# Designing a minibinder for a fungal FHA domain

The surface this binder covers is a patch of beta strands and neighboring loops on an FHA domain-containing protein from Basidiomycota. Hydrophobic side chains fill much of it, with charged groups around the edges.

Target sequence: MNHQTLVNRVKIGDCTFSKGKSNWMYYIIHVHRQSAYLFGRDRLVVDIPIDHPSSSKQHAVLQFRLVQTRNEFGDTKSLVKPFIIDLESANATLVNGEKIPQARYFGLGSGDVIEFGRSTREYVLSPET

The starting binder, 63 residues long: MAAENDERFVELSEEQQIYLQLLYRLQKELEKLDDDDEDDEEKKEEFRAQYKIILEMMANDAQ

Structure prediction before any mutation:
Amino acid sequence: MNHQTLVNRVKIGDCTFSKGKSNWMYYIIHVHRQSAYLFGRDRLVVDIPIDHPSSSKQHAVLQFRLVQTRNEFGDTKSLVKPFIIDLESANATLVNGEKIPQARYFGLGSGDVIEFGRSTREYVLSPET
Amino acid sequence: MAAENDERFVELSEEQQIYLQLLYRLQKELEKLDDDDEDDEEKKEEFRAQYKIILEMMANDAQ
């Protein structure tokens, strides 16, 4: 089992700043200890609870996957990249306001905003500091 | 031009699809459990461990 999983520290904020107000809050969820994080309403099962009735009990997974990329010279490099996969949730997973296809890995980039169902919480993918 | 989000999805391999189907079977079993039953809480912890194993298998599959 030859495994080079680098789990980068990724900040996921779950608050939205309201313009002109200073009572905004965000939470940083450090995603560096596991290769996968399950989101959902069922607090006894999931890694990151979504406390909104529109979310599914097991809604989506943030998963760090080793992928091979090729440069222009044909060299192959292995990189750990974050992906989100929607587990056929009732009200979908959104990235940057757009529903993603269910049951498929969707590649995430720095600054991407993730939403689950009709919850107003936004989870922002950030690089580690 | 199509939305850039549509170009970022990755199809699951046949092996990953098998693991995904196992996750769906676990979801169905979890839906049978009562949130307020203490015996069911212990079963949920067992299912959580199974979830993590299956997710690790999916994460380790090369593209």

The binder's N-terminal loop runs along target R104 to G107. Helix 1 passes target A103, L87 and E88, while helix 2 stretches from the acidic target loop D42 to D47 across target A36, L38 and V61.

All structures and outcomes here are computed by a model, plausible but never measured. Each variant is built on and compared with the incumbent, the best design so far. Residues labeled "target" belong to the target, and all others to the binder.

## 1. L20V/L23V

In helix 1, L20 rests on target A103 and L23 grazes target L87. The sequence containing both changes is predicted to bind far more loosely, and is dropped.

The model finds no reliable placement for it. Valine is shorter than leucine and less suited to a helix, so packing and fold may both suffer.

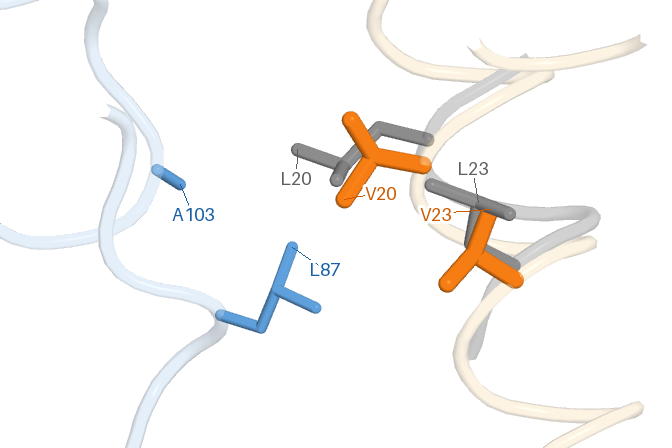
L20V/L23V near target L87 and A103, with old side chains gray, new ones orange and target residues blue. Throughout, dashed lines are the polar contacts of just the one model drawn; the text follows the consensus of the predictions, so the two can differ.

## 2. F9V/E45L

F9, in the N-terminal loop, lies against target F106; E45, in helix 2, has no steady partner. Together, the changes are predicted to make the binder bind better, and this variant becomes the incumbent.

V9 touches target P101 and R104 as well as F106, and L45 brushes target L44. Valine favors extended backbones and may fit this stretch well, though either change could supply the gain.

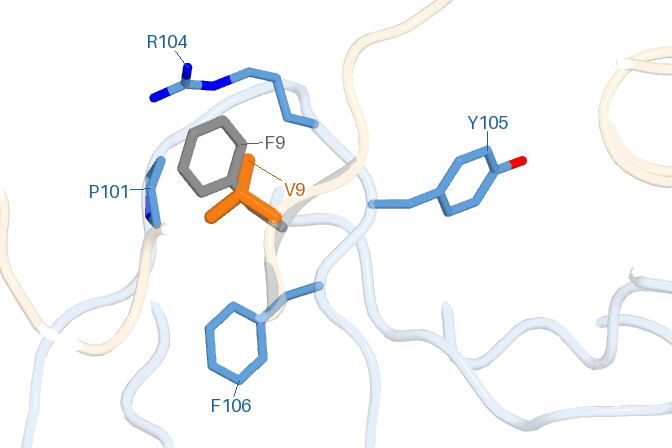
F9V beside target P101, R104, Y105 and F106.

## 3. R8N/K52F

Loop residue R8 contacts target F106, hydrogen-bonds to target G107 and forms a salt bridge with target D112. K52, in helix 2, bonds to the backbone of target A36 and pairs with target D47. The short version: likely little change in binding, so the incumbent stays.

N8 keeps the F106 contact and the backbone-to-backbone bond, but loses the salt bridge. F52 trades polar links for packing against target A36 and L38. Gains and losses may cancel.

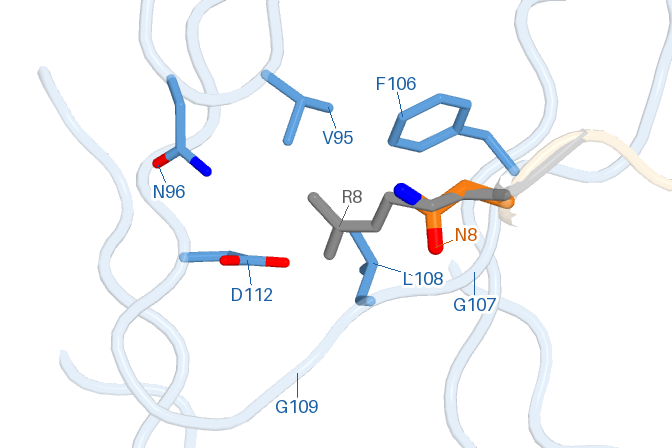
R8N near target F106, G107 and D112.

## 4. N5S/Y24I/Y51V

Loop residue N5 touches target F106. Y24, in helix 1, lies on target L87 and E88, hydrogen-bonding to the latter, and Y51, in helix 2, meets target L38, Q58 and L87. Once these changes are in, predicted affinity is lower, and they are discarded.

S5 has no lasting contact, I24 keeps only packing with target E88, and V51 scarcely reaches target L38. The smaller side chains probably leave too much surface uncovered.

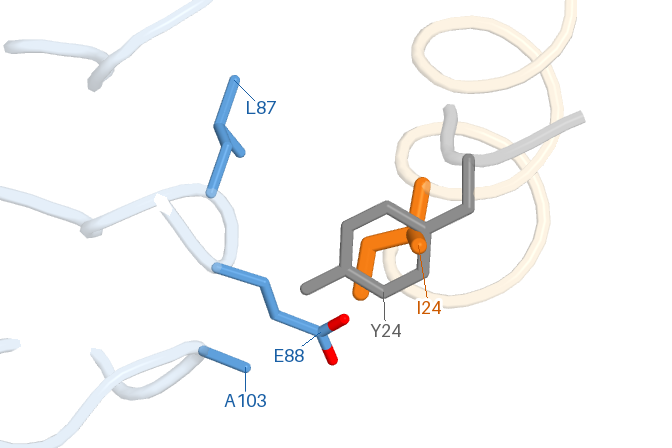
Y24I near target L87, E88 and A103.

## 5. E11L/M58G

Loop residue E11 forms a salt bridge with target R104, and M58, in helix 2, leans on target Y105. This sequence is expected to bind much more loosely and is set aside.

No dependable complex emerges. Leucine cannot pair with arginine's charge, while glycine removes a side chain and tends to destabilize helices; either could be responsible.

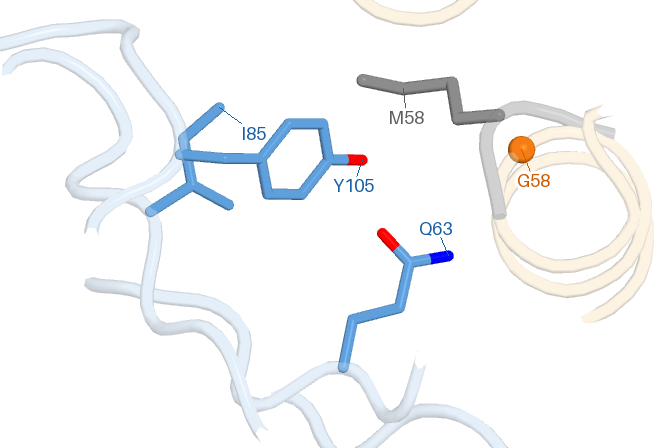
M58G near target Q63, I85 and Y105.

## 6. L12A/Y24Q/E41D

Loop residue L12 nestles against target I85 and Y105, Y24 covers target L87 and E88, and E41, in helix 2, touches target L44. The model predicts that these changes make binding worse, so the incumbent stands.

A12 loses steady contact, Q24 retains only the hydrogen bond to target E88, and D41 still meets target L44. Lost hydrophobic packing at 12 and 24 is a plausible cause.

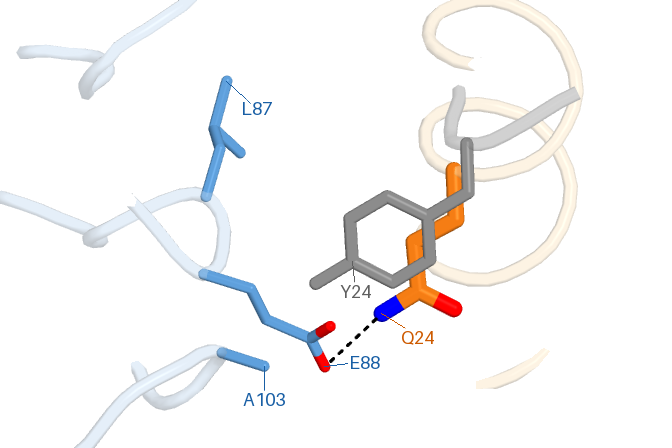
Y24Q beside target L87, E88 and A103.

## 7. L12V/K44L/R48F

L12 sits on target I85 and Y105. In helix 2, K44 and R48 pair with target D42 and D47, respectively, and both lie against target V45; R48 also bonds to its backbone. In short, binding is likely far worse, and nothing is kept.

The model cannot dock this variant with confidence. Hydrophobic replacements would leave the aspartates without their partners, although shortening L12 may contribute too.

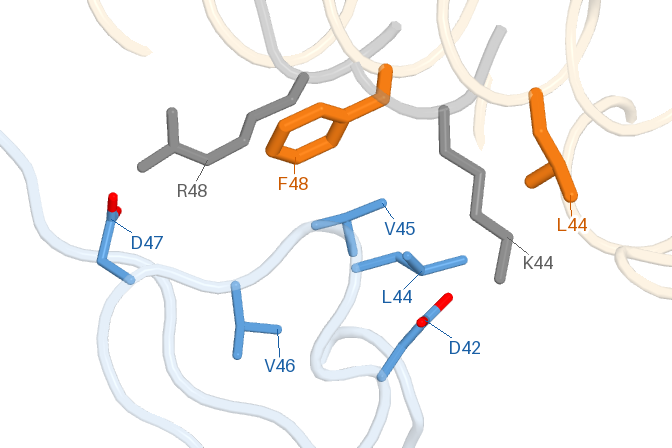
R48F and K44L at target D42, L44, V45, V46 and D47.

## 8. R8Q/L20H/K44R

R8 engages target F106, G107 and D112, L20 touches target A103, and K44 pairs with target D42. With all three replaced, computed affinity falls sharply, and the incumbent remains.

There is no trustworthy structure to explain why. Asparagine was tolerated at 8 and arginine preserves the charge at 44, so suspicion falls tentatively on a polar histidine in the hydrophobic setting of position 20.

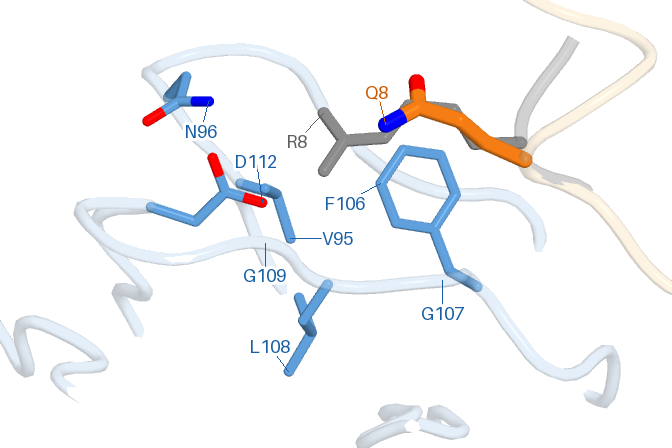
R8Q near target F106, G107 and D112.

## 9. A2L/K52F

A2, near the N-terminus, has no stable contact, while K52 links to the backbone of target A36 and to target D47. The sequence containing this pair is predicted to bind more tightly and becomes the incumbent.

L2 settles against target E98 and F106 and makes a backbone hydrogen bond with target K99. M1 and E4 join the interface, while R8 loses its salt bridge. F52 again covers target A36 and L38. Since K52F brought no net gain alongside R8N, the newly anchored terminus is an attractive explanation, but neither change is tested alone.

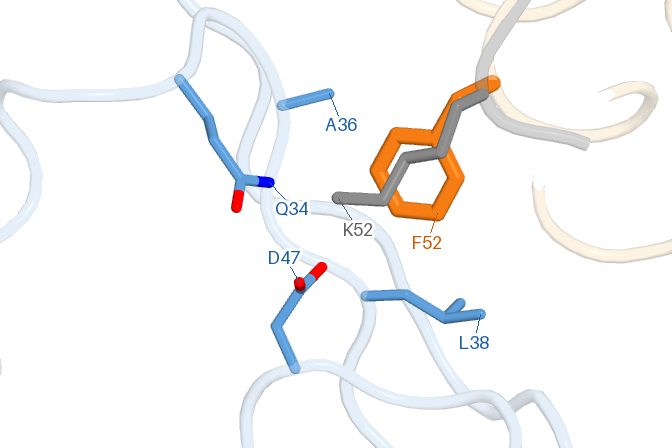
K52F beside target Q34, A36, L38 and D47.

## 10. L20Y/D35N

L20 contacts target A103, and D35, in the loop between the helices, sits near the like-charged target D42. These changes make little difference to predicted binding and are not adopted.

Y20 spreads over target I85, E88 and A103 and hydrogen-bonds to E88; N35 bonds to target D42 and touches target L44. However, Y24 loses its packing on target L87 and E88, perhaps offsetting the gains.

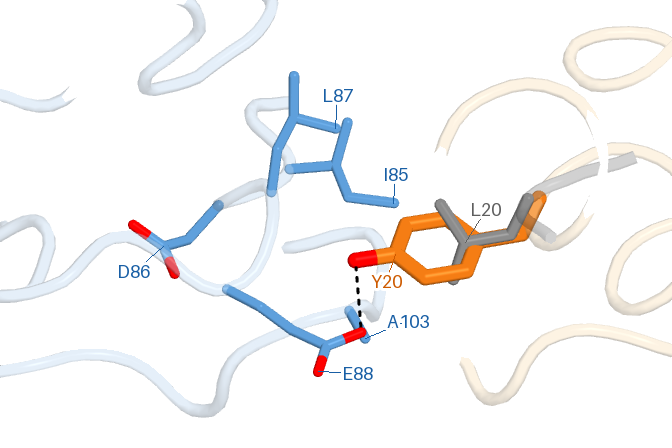
L20Y among target I85, L87, E88 and A103.

## 11. L20W/R48K

L20 rests on target A103; R48 pairs with target D47 and holds target V45 through packing and a bond to its backbone. The short verdict is likely worse binding, leaving the incumbent in place.

W20 reaches target I85, L87, E88 and A103, but Y24 again loses its packing. K48 keeps the salt bridge without the hydrogen bond, and F52 loses target L38. Crowding by tryptophan, the absence of arginine's branched bonding group, or both could explain the decline.

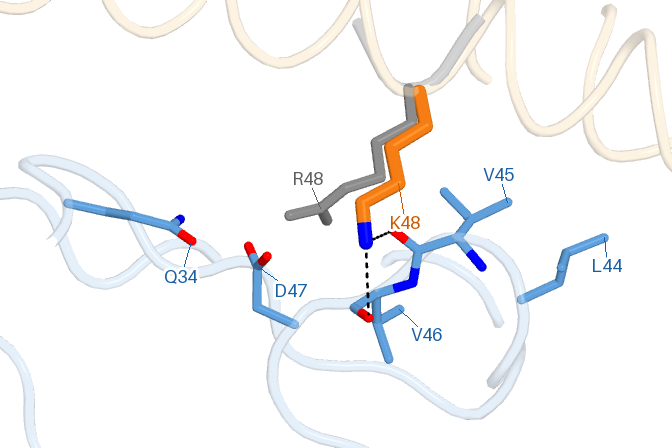
R48K beside target V45, V46 and D47.

## 12. Y51M/E56L

In helix 2, Y51 touches target L38 and E56 hydrogen-bonds to target S35. Once both are changed, predicted affinity is about the same, and the incumbent is retained.

M51 only skims target L38, V45 and Q58, and L56 skims target S35. Meanwhile L12, Q27 and L55 gain contacts with target I85, Q58 and A36, respectively, which may compensate.

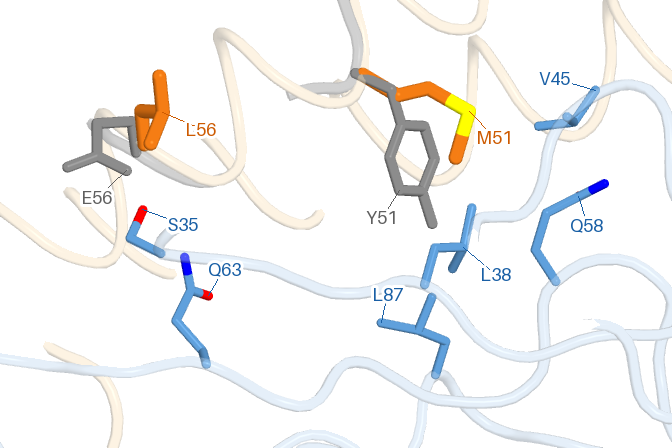
Y51M/E56L near target S35, L38, V45 and Q58.

## 13. L20F/Y24K/E31N

Along helix 1, L20 meets target A103, Y24 lies on target L87 and E88, and E31 has no regular partner. This sequence is modeled as binding more tightly, making it the new incumbent.

F20 covers target I85, L87, E88 and A103. K24 forms a salt bridge with target E88 and bonds to the backbone of target L87, while N31 brushes target K57 and Q58. Earlier rings at 20 appeared to compete with Y24; here the two positions may divide the work, one packing and the other pairing charges. Their separate effects remain unknown.

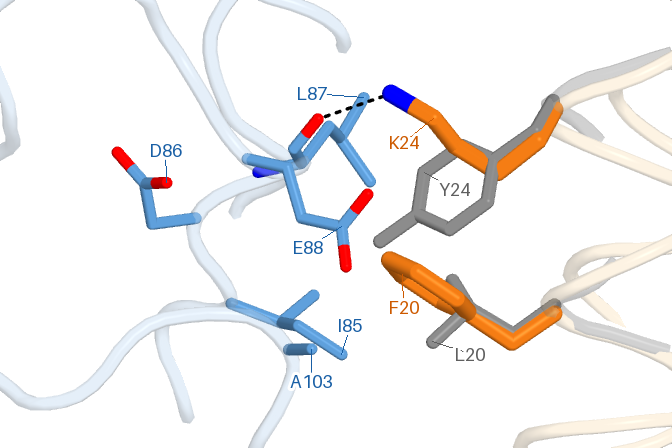
L20F/Y24K against target I85, L87, E88 and A103.

## 14. F52W/L55E

In helix 2, F52 covers target A36 and L38, and L55 contacts target V61. The changes are predicted to make binding much worse and are rejected.

W52 keeps target A36 but loses L38. E55 hydrogen-bonds to target Q63, yet remains against V61. Placing a charge on hydrophobic surface is probably costly, and the larger ring may fit poorly.

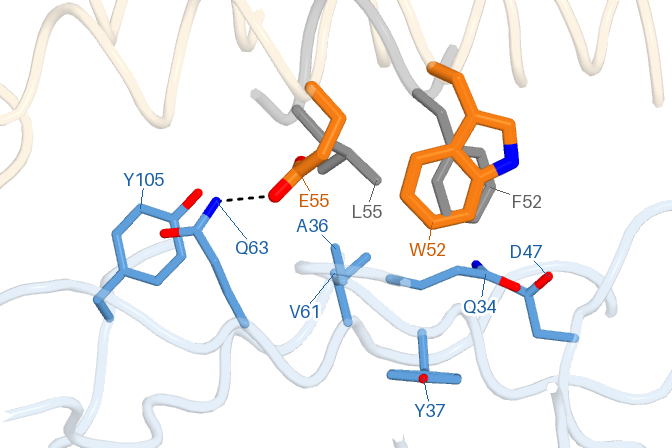
F52W/L55E near target A36, V61 and Q63.

## 15. R8D/D61I

R8 now touches target F106 and shares a backbone hydrogen bond with target G107; D61, in the C-terminal tail, grazes target R65. Put briefly, binding is likely about unchanged, so the incumbent holds.

D8 preserves both interactions despite the reversed charge, and I61 finds no steady partner. Position 8 seems to contribute largely through its backbone.

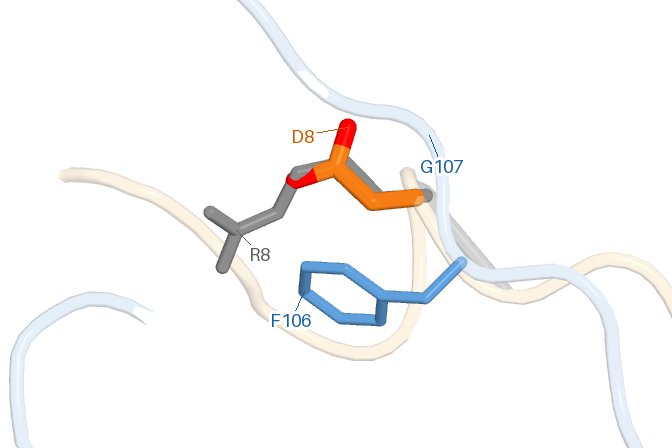
R8D beside target F106 and G107.

## 16. R8D/E56D/Q63N

R8 lies along target F106 and G107, E56 bonds to target S35, and the binder's last residue, Q63, has no lasting contact. With these changes, expected affinity is lower, and the variant is dropped.

D8 behaves as before and N63 stays free. D56 hardly reaches target S35, and L12 loses a contact with target A103. The lost hydrogen bond is an incomplete explanation, since E56L also removed it without a net penalty.

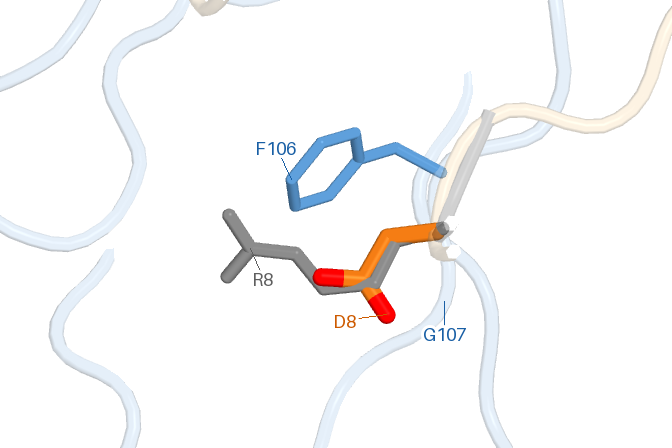
R8D next to target F106 and G107.

## 17. K44S/R48N/F52L

K44 and R48 form salt bridges with target D42 and D47, and F52 lies over target A36 and L38. The sequence containing all three changes is predicted to bind more loosely and is not carried forward.

S44 still touches target L44 and N48 still bonds to the backbone of target V45, but both salt bridges vanish. L52 merely grazes target D47. Helix 2 probably suffers from losing both charge pairing and hydrophobic coverage.

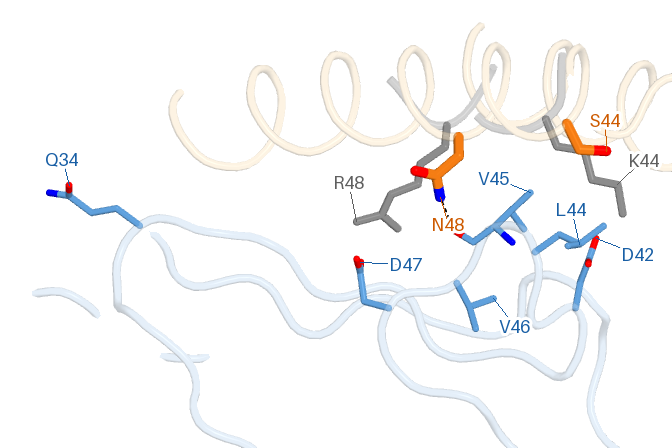
R48N and K44S near target D42, L44, V45 and D47.

## 18. D6H/V9H

In the N-terminal loop, D6 brushes target F106 and V9 contacts target P101, R104 and F106. These changes are expected to make binding worse, and the incumbent stays.

H6 has no stable contact, H9 loses target F106, and E4 leaves target P101. R8 regains its salt bridge with target D112, apparently too little compensation. A polar ring may suit this hydrophobic spot less than valine does.

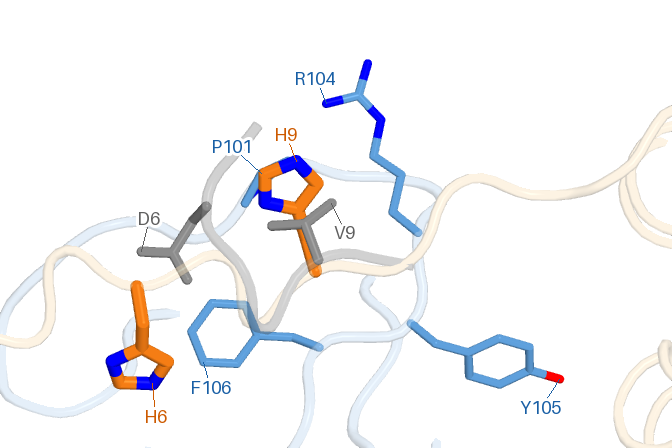
V9H and D6H near target P101, R104, Y105 and F106.

## The final design and what the target wants

The best design is variant 13, which carries A2L/F9V/L20F/Y24K/E31N/E45L/K52F. It is predicted to bind far better than the start, with a confidently modeled interface.

Final sequence: MLAENDERVVELSEEQQIYFQLLKRLQKELNKLDDDDEDDEEKKLEFRAQYFIILEMMANDAQ

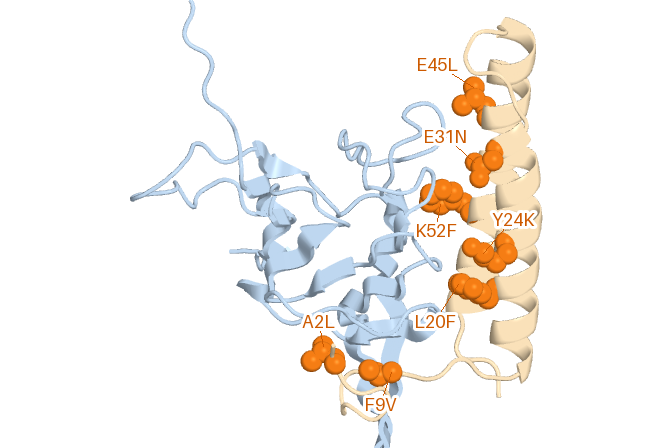
The final complex, with the target pale blue, the binder pale orange and side chains that differ from the start as orange spheres.

Because changes always came in groups, preferences at single positions are inferences. In the N-terminal loop, the predictions favor backbone hydrogen bonds from positions 2, 8 and 10 to target K99, G107 and Y105. They favor hydrophobic L2 and V9 around target F106, acidic E11 opposite target R104, and a full-length leucine at 12 against target Y105. Position 8 tolerates neutral or acidic replacements.

In helix 1, they favor phenylalanine at 20, covering target I85, L87 and A103, combined with lysine at 24 facing target E88. In helix 2, they favor K44 and R48 opposite target D42 and D47, followed by hydrophobic residues at 51, 52 and 55 over target L38, A36 and V61, with phenylalanine at 52.

The predictions argue against shrinking the hydrophobic anchors, placing charges or polar rings on the hydrophobic patches, removing the positive charges facing the acidic loop, or putting glycine in a helix. Larger is not always favored either: both variants containing a new tryptophan lose predicted affinity.